Biochemist: A loop arginine supplies the only positive charge at this site on a bacterial KTSC domain-containing protein.

The target is: MTIEWINVRSSAIRKIGYDSSSSRMYIDFEDSDPYYTYCGVPQDVFSAFVTAQSVGSHYHQYIKDRYDC

The starting nanobody, numbered sequentially, is: QVQLVETGGGLVQAGGSLRLSCAASGRSLSGSALAWFRQAPGTEREFVALIIIKVVPQYADSVKGRFVISRDNDKNMAYLQMNSLKSEDTAIYYCGALLEISDNPLTAQEWYDYWGQGTQVTVSS

In silico complex, binder last:
Amino acid sequence: MTIEWINVRSSAIRKIGYDSSSSRMYIDFEDSDPYYTYCGVPQDVFSAFVTAQSVGSHYHQYIKDRYDC
Amino acid sequence: QVQLVETGGGLVQAGGSLRLSCAASGRSLSGSALAWFRQAPGTEREFVALIIIKVVPQYADSVKGRFVISRDNDKNMAYLQMNSLKSEDTAIYYCGALLEISDNPLTAQEWYDYWGQGTQVTVSS
Repeated sequence: MTIEWINVRSSAIRKIGYDSSSSRMYIDFEDSDPYYTYCGVPQDVFSAFVTAQSVGSHYHQYIKDRYDC
Repeated sequence: QVQLVETGGGLVQAGGSLRLSCAASGRSLSGSALAWFRQAPGTEREFVALIIIKVVPQYADSVKGRFVISRDNDKNMAYLQMNSLKSEDTAIYYCGALLEISDNPLTAQEWYDYWGQGTQVTVSS
């Protein structure tokens, strides 16, 4: 299990992590420890998320409540 | 602060290969976006490739299938493997780093925080 973390310039999200071997994604929200875990996240969904014009808006539109473990 | 140093440039015949390296110092670039741009005489610096994590590389259309970007976070390095080189690949290649991804296009040079001084790649026919 190897989580690769990406630093994010956002008011709501500090870091996003991904483990491609398990299709698990992790979000470290501002003022929230530990990070939240999401399951069954395909690589192309993760890629679209971290390359979105707004990471915060993308989360609310496409990620939130869709990949709960 | 962060310093980036490119190496591996040189003269190569068309159809050949080169591997560029970008060594970073000053801080770990793990979690940052790393990119290669290039500039030929009389042109603007153009995007070549970027990598956010190992599974999320992106390439300019002109280099897809020929160039491979990679990174080694433990060594604080980025690499560009350039295969099937063409004369139009002749340029100075620059390594860039963006410490935190944001709302701006990662293919636009103005959003990167740090740049190396560049390494010359010359492809002869």

Structural biologist: Every structure and binding verdict here comes from computation, not experiment. Each candidate mutates the incumbent, the best nanobody so far, and replaces it only by improving on it.

Biochemist: Ser32 in CDR1 grazes target Asn7. Does Ser32 to Gly lose affinity?

Structural biologist: Yes, predicted affinity is lost, and no reliable pose emerges. Glycine may loosen the loop.

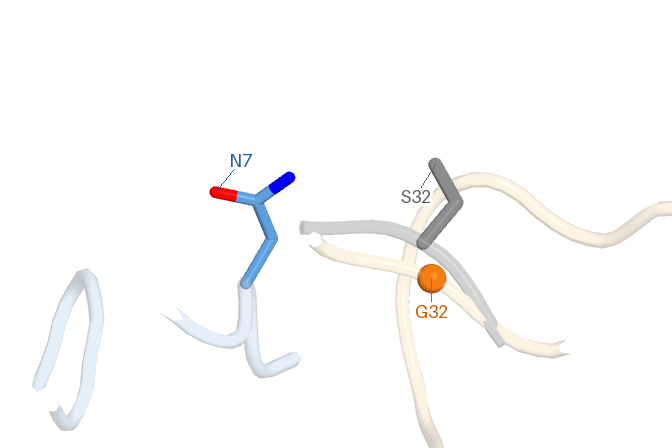
Ser32 to Gly beside target Asn7, with the old side chain gray, the new orange and the target blue. The close-ups each come from a single predicted structure, whose polar contacts are dashed; the text counts only contacts that most of the models share.

Biochemist: In CDR2, Lys54 contacts target Glu4. In CDR3, Ile101 lies against target Ile6, Val8 and Val50, and Ser102 brushes target Arg9. Assess whether Lys54 to His, Ile101 to Tyr and Ser102 to Lys damage binding.

Structural biologist: They do; modelled binding suffers, with no dependable pose. Tyrosine may crowd that hydrophobic patch.

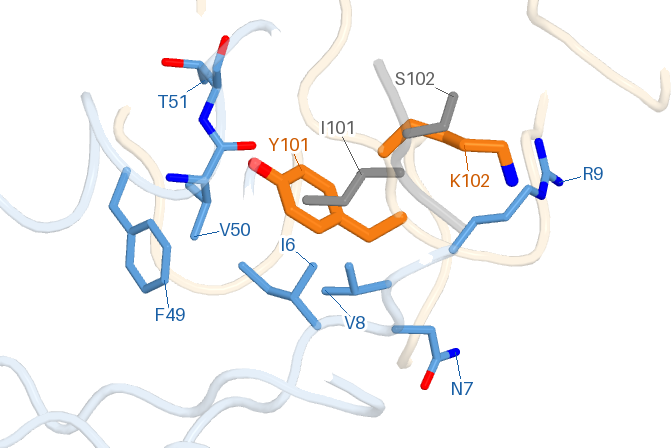
Ile101 to Tyr and Ser102 to Lys, overlaid on the earlier pose near target Ile6, Val8 and Arg9.

Biochemist: Gly31 pairs backbones with target Asn7, and Glu100 salt-bridges target Arg9. Should Gly31 to Asp with Glu100 to Met enter affinity maturation?

Structural biologist: No; they are predicted to undermine binding. The pose is uncertain, and either mutation could be responsible.

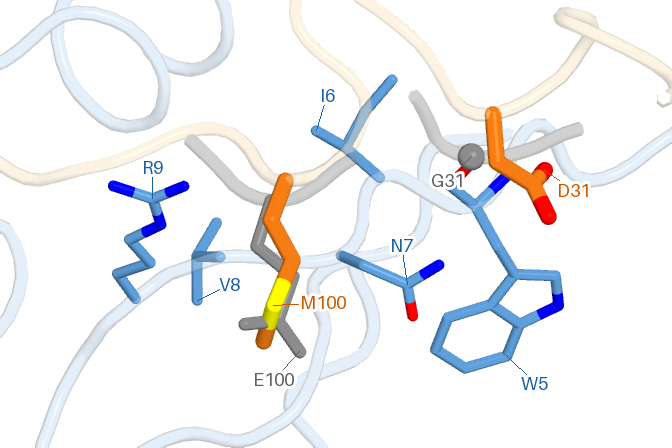
Gly31 to Asp and Glu100 to Met near target Asn7 and Arg9.

Biochemist: Ile53 rests on target Glu4, Ile6 and Phe46; Leu98 has no lasting contact. Tell me whether Ile53 to Leu with Leu98 to Trp gains or loses affinity.

Structural biologist: It loses predicted affinity and cannot be placed reliably. Altered branching or tryptophan's bulk might spoil the fit.

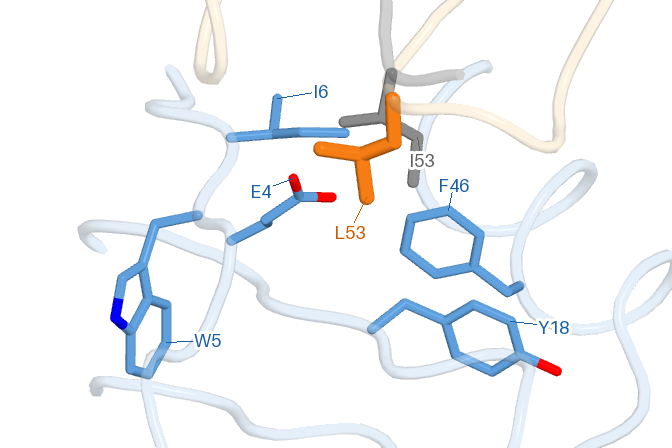
Ile53 to Leu near target Glu4, Ile6 and Phe46.

Biochemist: Ile52 touches target Ile6. Does Ile52 to Val, with Lys54 to Tyr and Glu100 to Leu opposite target Glu4 and Arg9, make the binder stickier?

Structural biologist: No, less sticky in the prediction, with no settled pose. Lost packing or charge pairing could contribute.

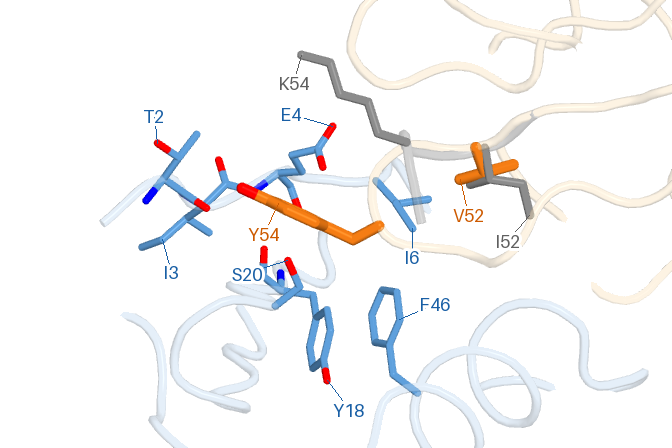
Lys54 to Tyr and Ile52 to Val, overlaid on the earlier pose near target Glu4 and Ile6.

Biochemist: In CDR3, Glu100 has that salt bridge, while Asn104 and Gln109 lack steady contacts. Would ordering Glu100 to Gly, Asn104 to Gln and Gln109 to Lys give me a better binder?

Structural biologist: Yes, a far better predicted binder, and the new incumbent. Gly100 skims target Asn7 through Arg9, Gln104 brushes target Gln53, and Lys109 stays free. Elsewhere, backbone hydrogen bonds form to target Asn7 and Gln43, and Ile52 reaches target Val50. Removing glutamate's bulk may let the loops settle, though no mutation is tested alone.

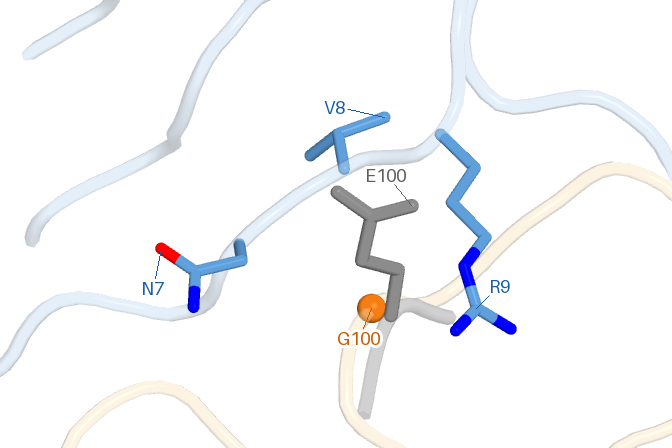
Glu100 to Gly beside target Asn7, Val8 and Arg9.

Biochemist: The binder's Val55 sits against target Tyr18, Ser20 and Gln43, and its Asp113 salt-bridges target Arg9. Does Val55 to Gln with Asp113 to Trp lose affinity?

Structural biologist: Yes, predicted affinity falls sharply, leaving no trustworthy pose. Giving up both nonpolar packing and a charge pair is plausibly costly.

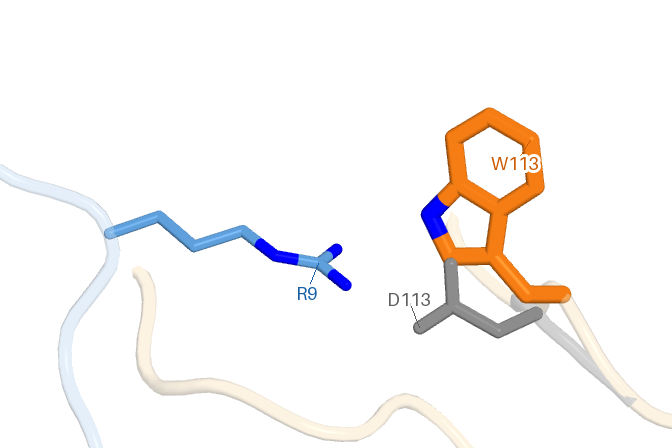
Asp113 to Trp, overlaid on the earlier pose beside target Arg9.

Biochemist: Ile53 contacts target Glu4, Tyr18 and Phe46, Leu99's backbone bonds to target Asn7, and Leu106 grazes target Val50. Assess whether Ile53 to Phe, Leu99 to Phe and Leu106 to Gly damage binding.

Structural biologist: They do; computed binding suffers badly, and placement is uncertain. The rings may be too large.

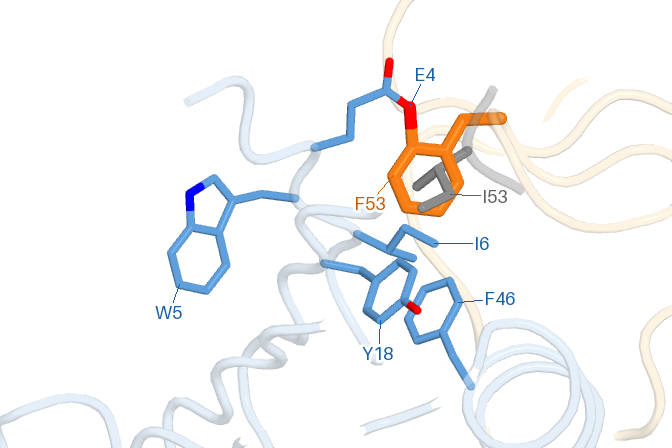
Ile53 to Phe near target Glu4, Tyr18 and Phe46.

Biochemist: Ile101 covers the hydrophobic patch, while Ala33 and Pro105 lightly touch target Ile6 and Gln53, respectively. Should Ala33 to Asn, Ile101 to Asn and Pro105 to Asn enter maturation?

Structural biologist: No; they severely undermine predicted binding, and no clear pose remains. A polar amide at 101 probably suits that patch poorly.

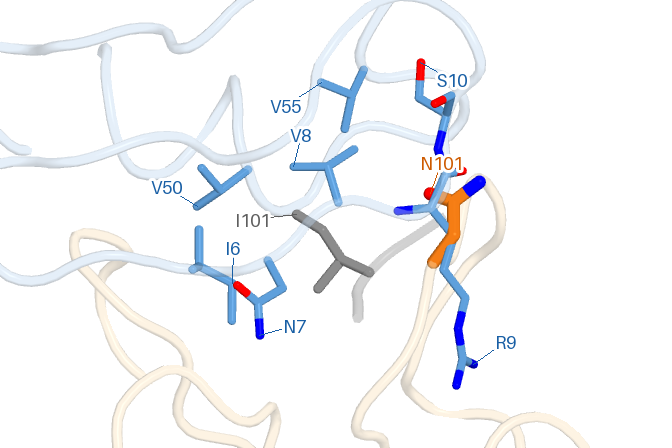
Ile101 to Asn, overlaid on the earlier pose near target Ile6, Val8 and Val50.

Biochemist: Binder Val55 meets target Tyr18, Ser20 and Gln43; Ser102 skims target Arg9, Ala52 and Gln53. Does Val55 to Ile with Ser102 to Gly gain or lose affinity?

Structural biologist: It gains predicted affinity and becomes the incumbent. Ile55 still rests on target Tyr18 and Gln43. Gly102 forms a backbone hydrogen bond with the target's own Val55, which Ile101 now touches too, although Lys54 loses its bond to target Glu4. Glycine may permit a closer turn, but the mutations share the credit.

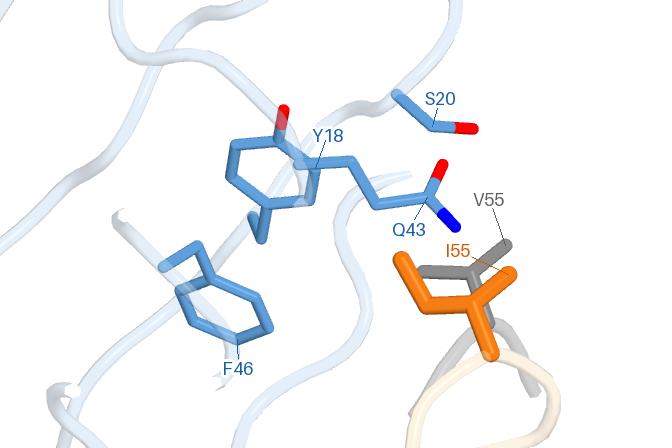
Binder Val55 to Ile near target Tyr18 and Gln43.

Biochemist: Lys54 now hardly reaches target Glu4, and Pro105 leans on target Gln53. Do Lys54 to Thr and Pro105 to Ile make the binder stickier?

Structural biologist: Yes, stickier as modelled, so both carry forward. Thr54 hydrogen-bonds to target Glu4 through backbone and side chain, Ile105 keeps the contact with target Gln53, and Gln104 bonds to target Ala52's backbone. A short hydroxyl side chain may meet glutamate more readily than flexible lysine does.

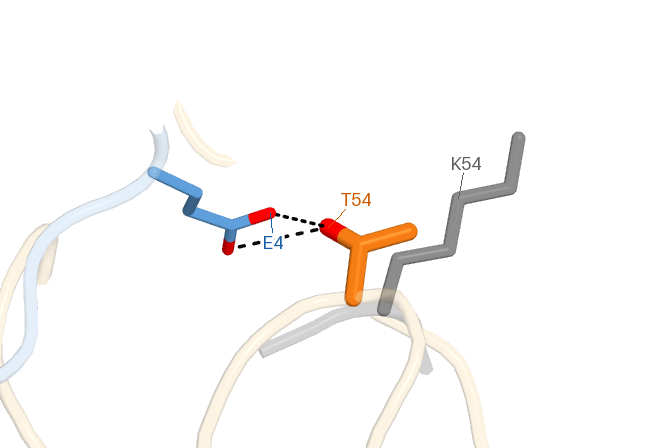
Lys54 to Thr beside target Glu4.

Biochemist: Gly31 bonds to target Asn7, and Ile53 contacts target Glu4 and Phe46. Would ordering Gly31 to Tyr with Ile53 to His give me a better binder?

Structural biologist: No, a far worse one by prediction, without a credible pose. Tyrosine may obstruct backbone pairing, or histidine may suit the nonpolar contact poorly.

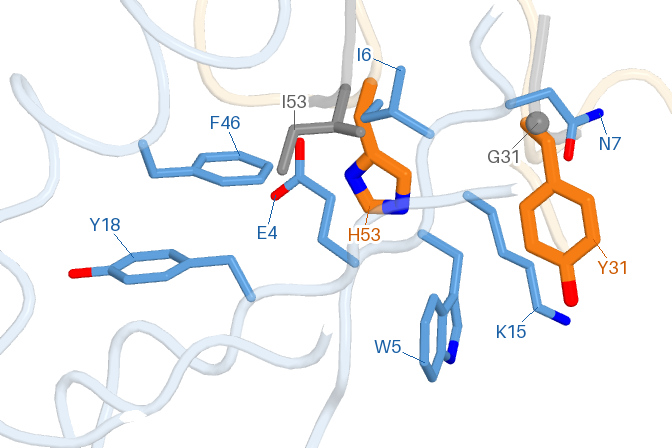
Gly31 to Tyr and Ile53 to His near target Glu4, Asn7 and Phe46.

Biochemist: Trp111 in CDR3 has no persistent target contact. Does Trp111 to Ser lose affinity?

Structural biologist: No, predicted affinity is about preserved, and the incumbent stays. Ser111 makes no steady contact either, which probably explains the tolerance, although Gln104 loses its bond to target Ala52.

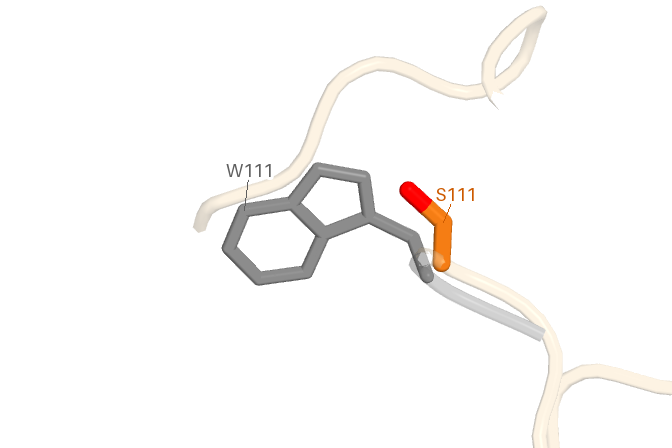
Trp111 to Ser, with no target residue close enough to draw.

Biochemist: Gly31 and Gly102 pair backbones with target Asn7 and Val55, respectively; Ile52 touches target Ile6, Val50 and Thr51. Assess whether Gly31 to Ser, Ile52 to Val and Gly102 to Asp damage binding.

Structural biologist: They do; expected binding suffers greatly, and the pose is unresolved. Side chains replacing the glycines may hold the backbones apart.

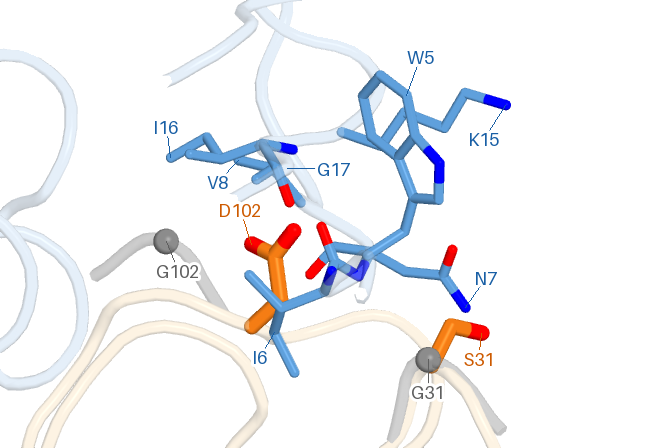
Gly102 to Asp and Gly31 to Ser, overlaid on the earlier pose near target Ile6, Asn7 and Val8.

Biochemist: Val56 in CDR2 lies on Phe46 and Ser47 of the target's helix. Should Val56 to Leu enter maturation?

Structural biologist: No; it seems to undermine modelled binding. Leu56 keeps those contacts and adds target Gln43, but binder Gln58 leaves target Thr51. The longer side chain may nudge its neighbours off the helix.

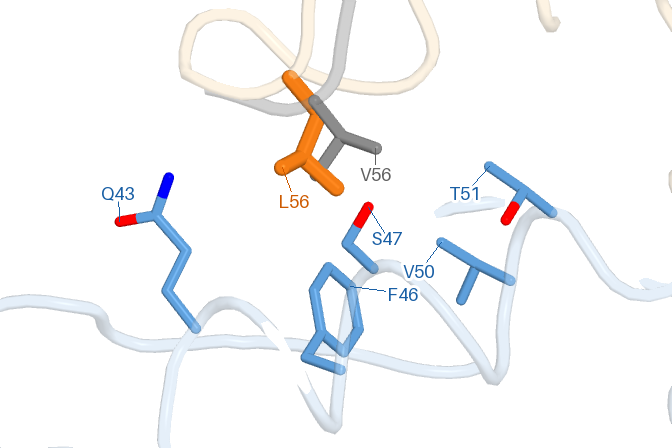
Val56 to Leu near target Gln43, Phe46 and Ser47.

Biochemist: Ile53 meets target Glu4 and Phe46, and Gly100 skims target Asn7 through Arg9. Tell me whether Ile53 to Val with Gly100 to Phe gains or loses affinity.

Structural biologist: It loses much predicted affinity. Val53 adds target Ile6 and Phe100 presses on target Asn7 through Arg9, but Leu99's bond to target Asn7 and Asp113's salt bridge disappear. The ring may displace polar contacts worth more than its packing.

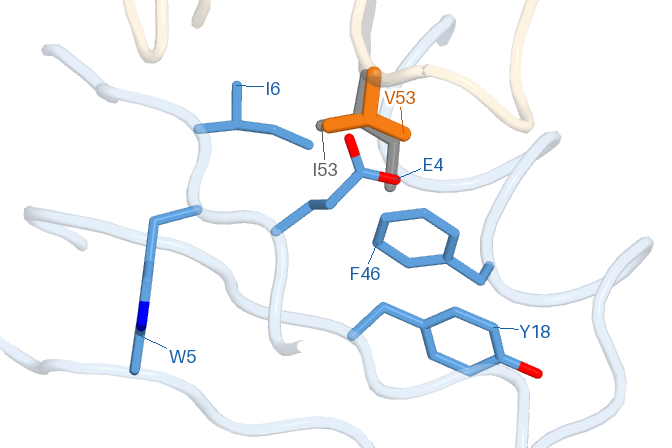
Ile53 to Val near target Glu4, Ile6 and Phe46.

Biochemist: Pro57 in CDR2 has no stable target contact. Does Pro57 to Thr make the binder stickier?

Structural biologist: Yes, it is predicted to be stickier and becomes the incumbent. Thr57 also lacks steady contact, but Thr54 now nestles against target Glu4 and Val56 against target Val50, while Ile52 leaves target Thr51. The benefit looks indirect, perhaps from relaxing proline's backbone constraint.

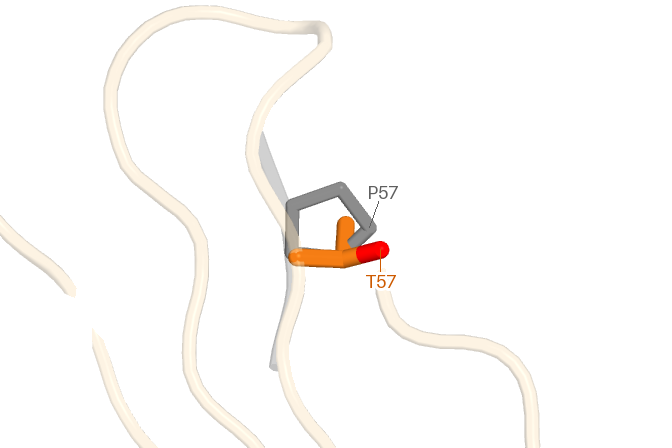
Pro57 to Thr, with no target residue near enough to show.

Biochemist: Ser30 grazes target Trp5, Ser32 brushes target Ile6 and Asn7, and Gly102 bonds to target Val55. Would ordering Ser30 to Ile, Ser32 to Phe and Gly102 to Asn give me a better binder?

Structural biologist: No, a worse predicted binder. Ile30 and Phe32 make only glancing contacts. Asn102 engages target Arg9 instead of target Val55, and hydrogen bonds to target Gln43 and Ala52 vanish, suggesting the loops shift.

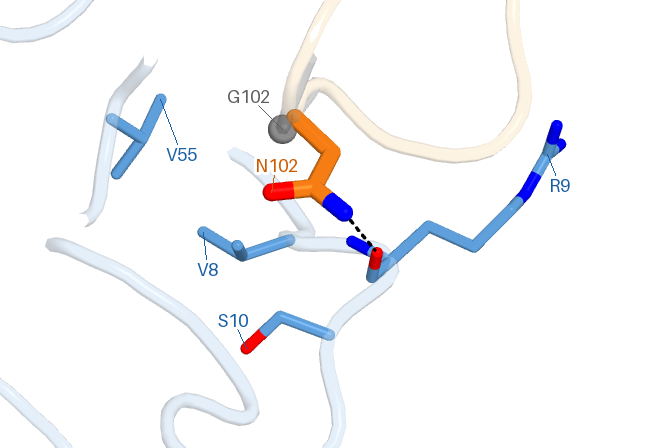
Gly102 to Asn near target Arg9 and Val55.

Biochemist: Which design is best overall?

Structural biologist: The incumbent carrying Thr54, Ile55, Thr57, Gly100, Gly102, Gln104, Ile105 and Lys109, predicted to bind far better than the start.

Its sequence is: QVQLVETGGGLVQAGGSLRLSCAASGRSLSGSALAWFRQAPGTEREFVALIIITIVTQYADSVKGRFVISRDNDKNMAYLQMNSLKSEDTAIYYCGALLGIGDQILTAKEWYDYWGQGTQVTVSS

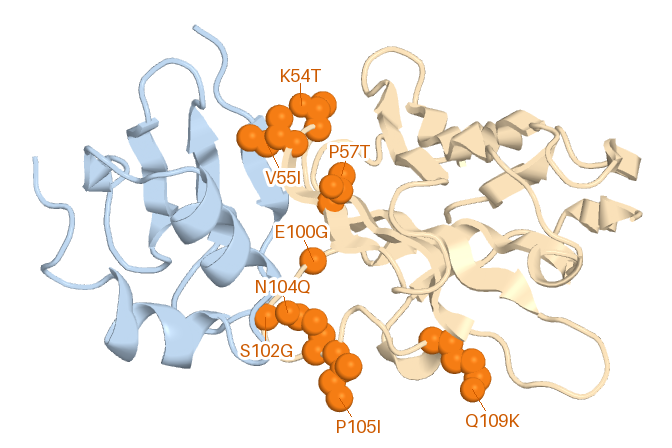
The final complex, with the target pale blue, the binder pale orange and mutated side chains as orange spheres.

Biochemist: What does this target want from a binder?

Structural biologist: The predictions favor close backbone pairing surrounded by aliphatic packing. The backbones of binder Gly31, Leu99 and Ile101 bond to target Asn7, Ile101 also pairs with target Arg9, and Gly102 with target Val55. Isoleucines at binder positions 52, 53, 55 and 101, with Val56, cover target Ile6, Val8, Tyr18, Phe46 and Val50. For polar partners, target Glu4 takes Thr54's hydroxyl, target Arg9 takes Asp113's charge, and the target's Ala52 to Ser54 loop takes hydrogen bonds from Asp103 and Gln104.

They also favor glycine at binder positions 31, 100 and 102, and disfavor rings or polar groups at 53 and 101, though those lessons come from combined mutations. Single mutations argue against glycine at 32, leucine at 56 and keeping proline at 57.